Designing a minibinder against arsenate reductase

The target was arsenate reductase from unclassified Flavobacteriaceae, possibly one domain of it: MLHVFHNPRCKKSREAILFLKEKNLKFTEILYIKNGLSKDIIQSILEKLRIEPKDLLRTQEKIWKESYKNKNLNKKKLIDIIIEHPKLLERPIIISHDSGIIGRPIERLKSFIKSSKF

The starting binder was: GEVERFERLLRALPPNARRVLTQIYYVLAIRAPDAIEKVQGSEEIEPTPENLVRIFRELSEDVRREVHRQAERIIERYRRRNQ

This is the structural model for those sequences.
């Protein structure tokens, strides 16, 4: 079973969901905009995916450009910003038994599913 | 042991703490998706104290300690915001 950090308002997040449905893969949706994030959730994502906080950050968002662009922010502060503004979390995030990825572009998700044991 | 302490931690939450239990479930989904699958198969379950304890029981000792600490921090932040 896969677990997907999903934003229904995001085209690429919806594409990932459709792909998984088309492949008849079982998954759950983590609706993090609705249910919120915590420091522990973000730290768990970082460890599972083996990435840094900057890799989770959507720097094209208006709130980022207006409030945080051009600031030298440490790892702890970046995580706090994502908790305060969950839209800043990159999506979709696909969690499997042994690893996880940011599932965009869709080719990355396709490769991840091919290499996974289901 | 640790499973009983985890259960007491979750059962001490007020009935309206669904969001906290959901965030603990998200930690489990990231760290131990196989344990979730083992308990429920392919269907989503409600993140109740009972169901989270069932998943927690399937964890290895190292993962239990980490998840327990994460759950404690999530609950502590919840209590501070809802004072």
């Amino acid at each position: 079973m896969l677990h997907v950090f999903h934003n229904p308002r995001c085209k690429k997040s919806r594409e990932a969901i459709l792909f998984l449905k088309e492949k008849n893969l079982k998954f759950t949706e983590i609706l993090y905009i609705k249910n919120g994030l915590s420091k522990d959730i973000i730290q768990s994502i970082l460890e599972k995916l083996r990435i840094e906080p900057k890799d989770l950050l959507r720097t094209q968002e208006k709130i980022w450009k207006e409030s945080y662009k051009n600031k030298n922010l440490n790892k702890k502060k970046l995580i706090d910003i994502i908790i305060e503004h969950p839209k800043l979390l990159e999506r979709p995030i696909i969690i499997s038994h042994d690893s996880g990825i940011i599932g965009r572009p869709i080719e990355r998700l396709k490769s991840f599913i091919k290499s996974s044991k289901f | 042991g640790e499973v009983e302490r985890f259960e007491r931690l979750l059962r001490a939450l007020p009935p309206n703490a669904r969001r906290v239990l959901t965030q603990i479930y998200y930690v489990l989904a990231i760290r131990a998706p196989d344990a979730i699958e083992k308990v429920q198969g392919s269907e989503e379950i409600e993140p109740t104290p009972e169901n989270l304890v069932r998943i927690f029981r399937e964890l290895s000792e190292d993962v239990r300690r980490e998840v327990h600490r994460q759950a404690e921090r999530i609950i502590e932040r919840y209590r501070r915001r809802n004072q």

Every structure and binding outcome here was predicted by computation, and none was measured.

The first round made the replacement R77A in binder helix 5. R77 had formed a salt bridge with target D40 while lying near the like-charged K39. After R77A, the binder showed a predicted gain in affinity over the starting sequence, and this became the working design. A77 made no lasting contact, so relief of repulsion from K39 may have outweighed the lost bridge.

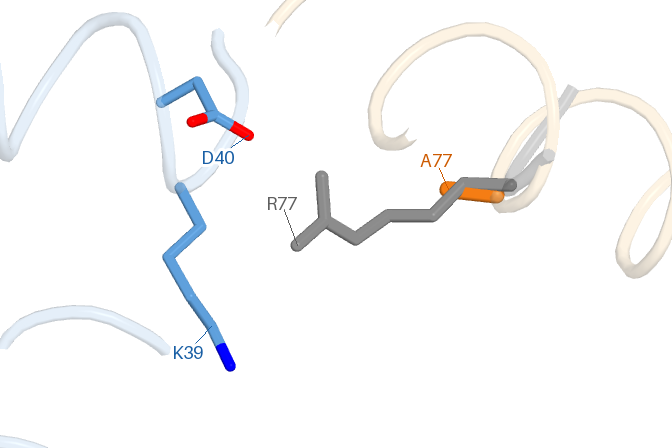
R77A with target K39 and D40, showing the old side chain in gray, the new one in orange and target residues in blue. Dashes in these pictures mark polar contacts in a single prediction; a bond that most other predictions lack is treated as absent in the text.

Round two tried V27D in helix 2, where the valine had rested against target D40 and I41. The predicted effect on binding was strongly detrimental, and V27 stayed. No reliable complex emerged. A carboxylate here would probably be partly buried beside isoleucine and repelled by aspartate.

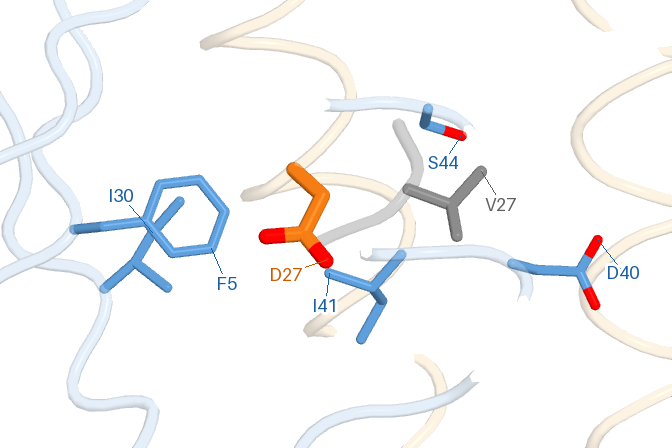
V27D laid onto the earlier design's pose, with target F5, I30, D40, I41 and S44.

Round three combined R19L in helix 2 with P33F in helix 3. R19 had touched target N35 and hydrogen-bonded to its backbone, while P33 had leaned on target H97. With both adopted, the target was expected to be held far more weakly, so neither was kept. The binder had no dependable placement, and the paired test could not show which replacement was responsible.

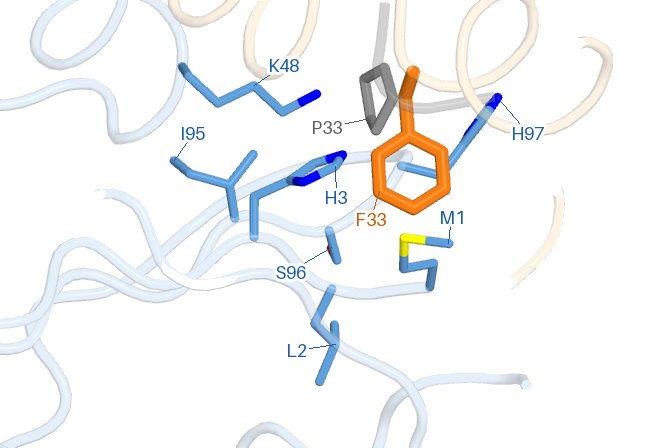
P33F with target M1, L2, H3, K48, I95, S96 and H97.

Round four made Q70L in helix 5. The glutamine had lain against target D40 and hydrogen-bonded to D40 and S44. Q70L was likely a major setback and was dropped. Leucine still touched D40 without the hydrogen bonds, while binder V27 lost target D40 and binder I30 lost target I41. Its branched shape may have disturbed the seating of helix 2.

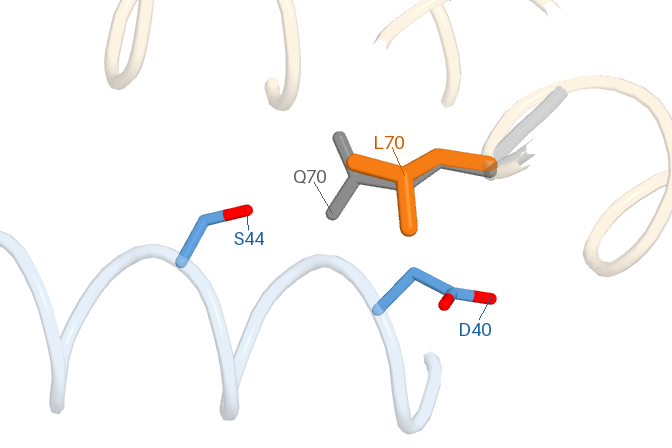
Q70L with target D40 and S44.

Round five tested R19E, reversing the charge of the arginine beside target N35. Afterward the binder showed predicted parity in affinity with the working design, which retained R19. E19 had no persistent partner, and binder Y26 lost a hydrogen bond to the target L31 backbone. However, binder Q23 gained contact with target L37 and hydrogen bonds to the backbones of G36 and S38, perhaps compensating.

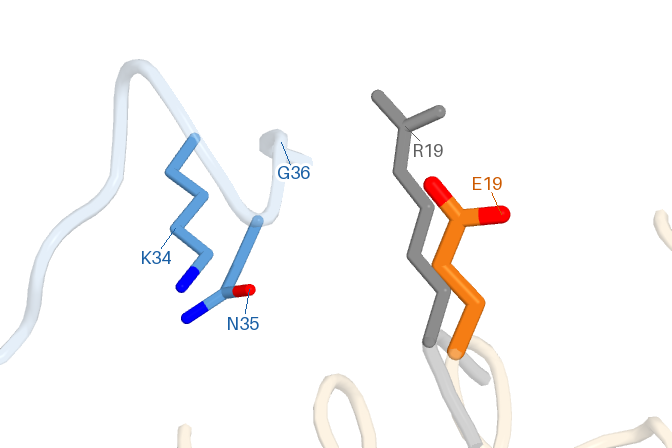
R19E with target K34, N35 and G36.

Round six introduced G41I in a binder loop, where glycine had only grazed target M1. The computed effect on binding was severely detrimental, and the glycine remained. The isoleucine found no stable partner, binder S42 lost target K26, and binder V27 lost target D40 and I41. Glycine permits backbone angles that isoleucine resists, so a distorted loop was a plausible cause.

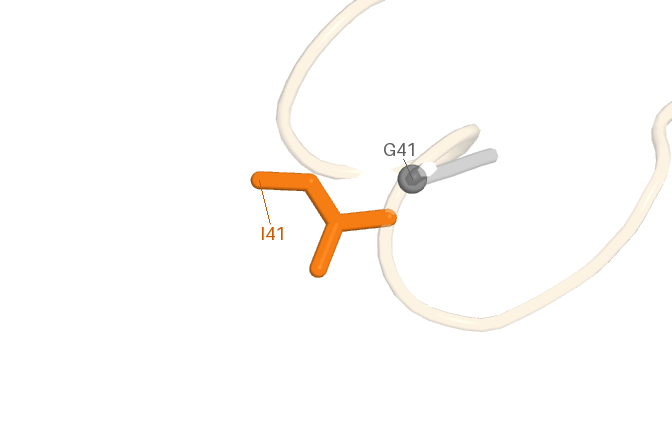
G41I, with no target residue close enough to be drawn.

Round seven made E37Y in helix 3, replacing a glutamate hydrogen-bonded to the backbone of target M1. Were it adopted, the predicted hold on the target would be much weaker, so it was set aside. The variant could not be placed with confidence. A bulky ring may have fitted poorly by the target's N terminus, though no contacts were available to confirm this.

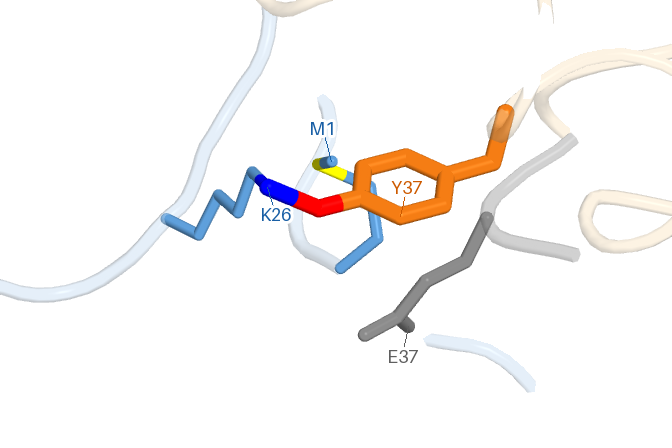
E37Y with target M1 and K26.

Round eight tried I74E in helix 5, where isoleucine had sat against target D40. This was predicted to be a large setback and was discarded. E74 gained a hydrogen bond to target S38 but brought its negative charge close to D40, and binder V27 lost target D40 and I41. Repulsion and poorer nonpolar contact probably cost more than the new bond supplied.

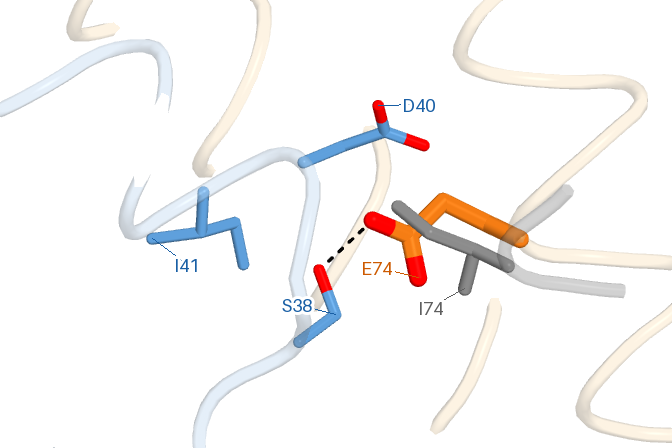
I74E with target S38, D40 and I41.

Round nine made Y26Q in helix 2. The tyrosine had nestled against target I30, N35 and I41, hydrogen-bonding to N35 and the L31 backbone. After Y26Q, the binder showed a steep predicted loss in affinity relative to the working design, and tyrosine stayed. No trustworthy binding geometry was found. Glutamine can form hydrogen bonds, but it presumably could not replace a broad ring against the isoleucines.

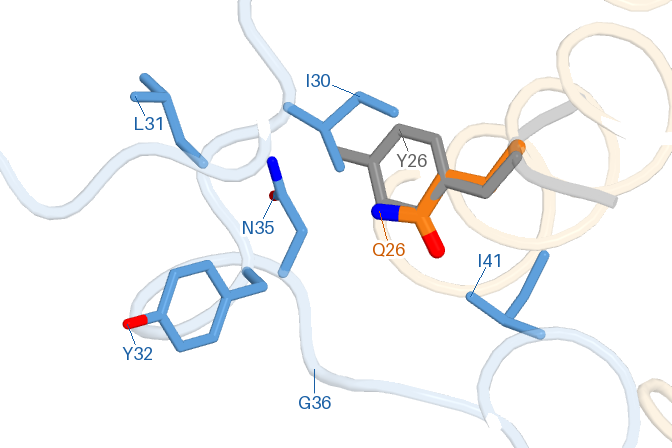
Y26Q with target I30, L31, Y32, N35, G36 and I41.

Round ten tested R31Y in helix 2. The arginine had touched and hydrogen-bonded to target S44 and formed a salt bridge with E47. The modelled effect on binding was highly detrimental, so R31 was retained. Tyrosine merely brushed S44, and binder Q23, V27 and I30 each lost some contact with the target. Removing the positive partner of E47 may have loosened the whole helix.

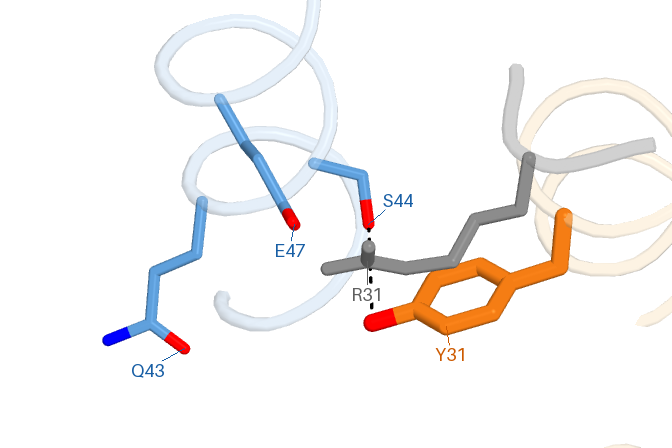
R31Y with target Q43, S44 and E47.

Round eleven made P33M alone, replacing the proline next to target H97. With methionine adopted, the target was predicted to be held far more weakly, and the replacement was rejected. As with the pair containing P33F, no convincing complex formed. Proline's compact, rigid ring may have set the start of helix 3 in a way that larger side chains could not.

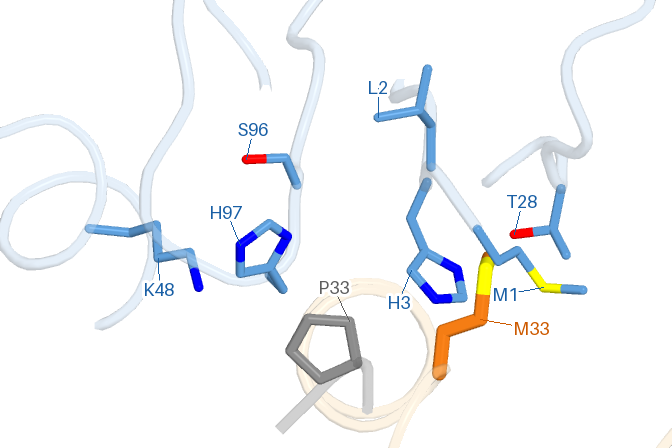
P33M laid onto the earlier design's pose, with target M1, L2, H3, T28, K48, S96 and H97.

Round twelve paired I30T in helix 2 with I74V in helix 5. Binder I30 had fitted among target F5, I41, S44, I45 and K48, its backbone hydrogen-bonded to K48, while I74 had touched target D40. The pair was likely a severe setback and was not carried forward. The binder's position became uncertain. A smaller, polar residue in the largely hydrophobic pocket was the natural suspect, but neither replacement was tested alone.

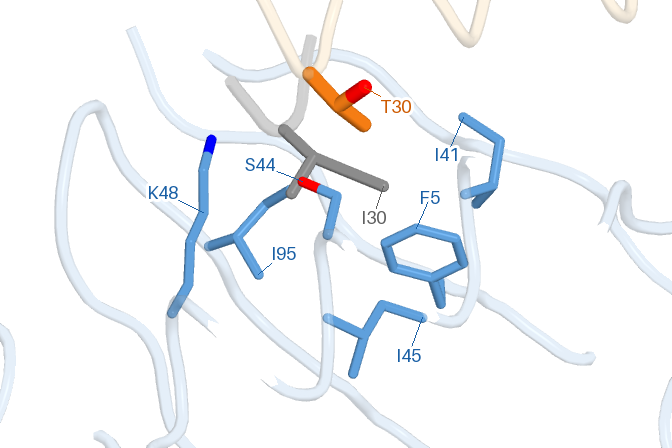
I30T with target F5, I41, S44, I45, K48 and I95.

Round thirteen made T22A in helix 2, where threonine had rested on target N35. After T22A, the binder showed a predicted gain in affinity, and the replacement joined the working design. Alanine still touched N35. Binder Q23 gained target G36 and binder Q40 gained target M1, although binder R31 lost target S44. Alanine's smaller size and preference for helices may have let helix 2 settle better.

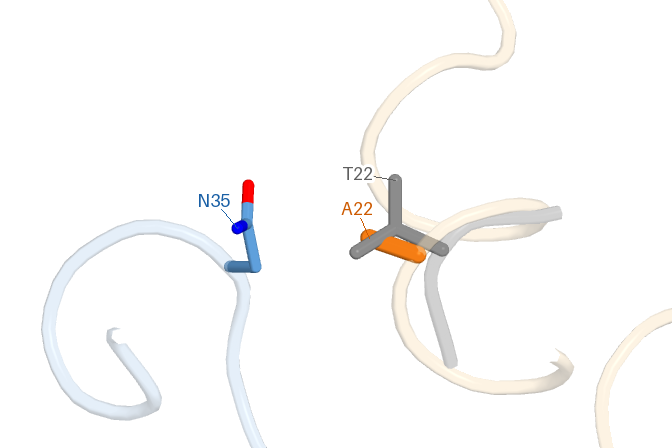
T22A with target N35.

Round fourteen tried D34E in helix 3, lengthening an acidic side chain that had lain against target H97. The predicted effect on binding was neutral, and the working design kept D34. Glutamate preserved the contact and hydrogen-bonded to H97, as aspartate had done in the starting design. Either length apparently could reach the histidine.

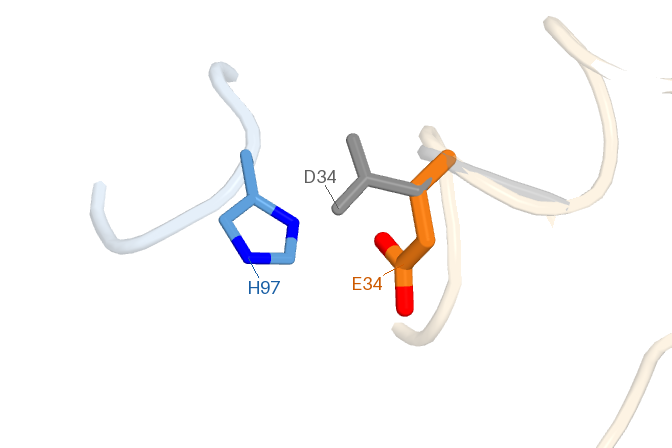
D34E with target H97.

Round fifteen made Y26W, replacing the tyrosine that touched target I30, N35 and I41 and hydrogen-bonded to L31 and N35. With it adopted, the expected hold on the target was much weaker, so it was abandoned. No credible bound arrangement appeared. Together with Y26Q, this suggested a site that needed a ring but could not accommodate tryptophan's larger one.

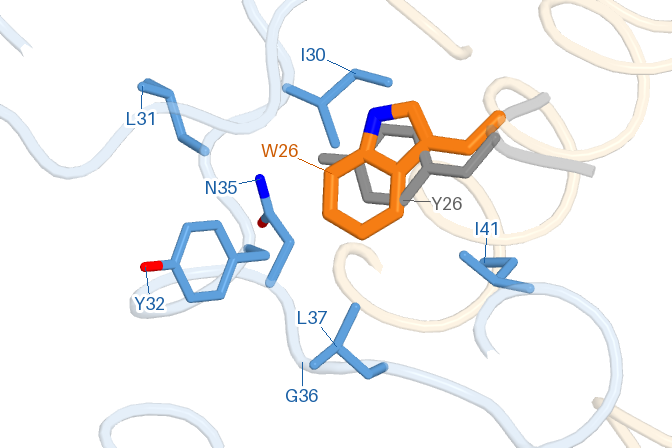
Y26W with target I30, L31, Y32, N35, G36, L37 and I41.

Round sixteen combined Y26F with Q70M. Y26 had the ring contacts and hydrogen bonds just described, while Q70 had touched target D40 and hydrogen-bonded to S44. The pair was likely an improvement, and both entered the working design. F26 gave up the hydrogen bonds, kept target I30, N35 and I41, and added Y32. M70 touched D40 without bonding to S44, which binder R31 engaged again, while binder E37 lost its bond to target M1.

Neither replacement could be credited alone. Still, ring fit seemed to matter more at position 26 than the hydroxyl. Because methionine also lacks glutamine's hydrogen bonds, the earlier result with Q70L may have reflected shape more than polarity.

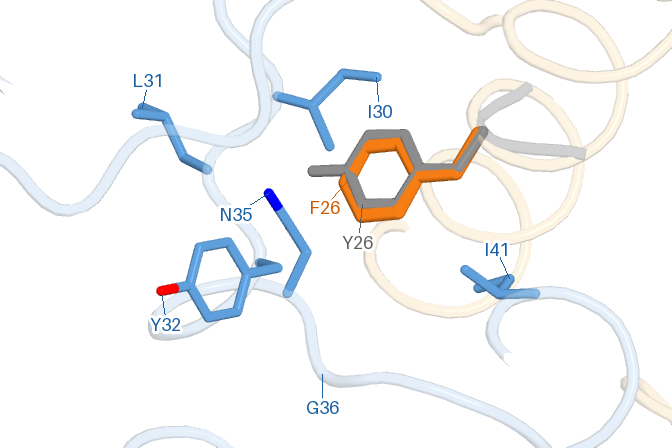
Y26F with target I30, L31, Y32, N35, G36 and I41.

The best design overall carried T22A, Y26F, Q70M and R77A, and was predicted to bind far better than the start, with a confidently modelled interface: GEVERFERLLRALPPNARRVLAQIYFVLAIRAPDAIEKVQGSEEIEPTPENLVRIFRELSEDVRREVHRMAERIIEAYRRRNQ

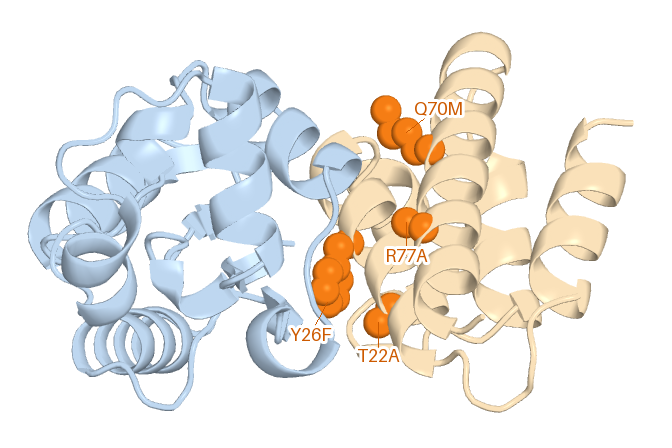
The final complex, with the target in pale blue, the binder in pale orange and side chains that differ from the start as orange spheres.

For this target, the predictions favored an interface carried by binder helix 2. They preferred a six-membered aromatic ring at position 26 against target I30, Y32, N35 and I41, and a small hydrophobe at 27 against target I41. The best design also kept isoleucine at 30 among target F5, S44, I45 and K48, and arginine at 31 opposite target E47. Alanine suited position 22, whereas 19 tolerated either charge.

Around that core, the predictions favored keeping binder P33 and an acidic residue at 34 beside target H97, along with binder E37 and G41. Near target D40, they supported methionine at 70 in combination with F26, isoleucine at 74 and alanine at 77, with binder R73 supplying the salt bridge. They disfavored acidic side chains at 27 and 74, glutamine or tryptophan at 26, leucine at 70, tyrosine at 31 or 37, and bulkier residues at 33 or 41.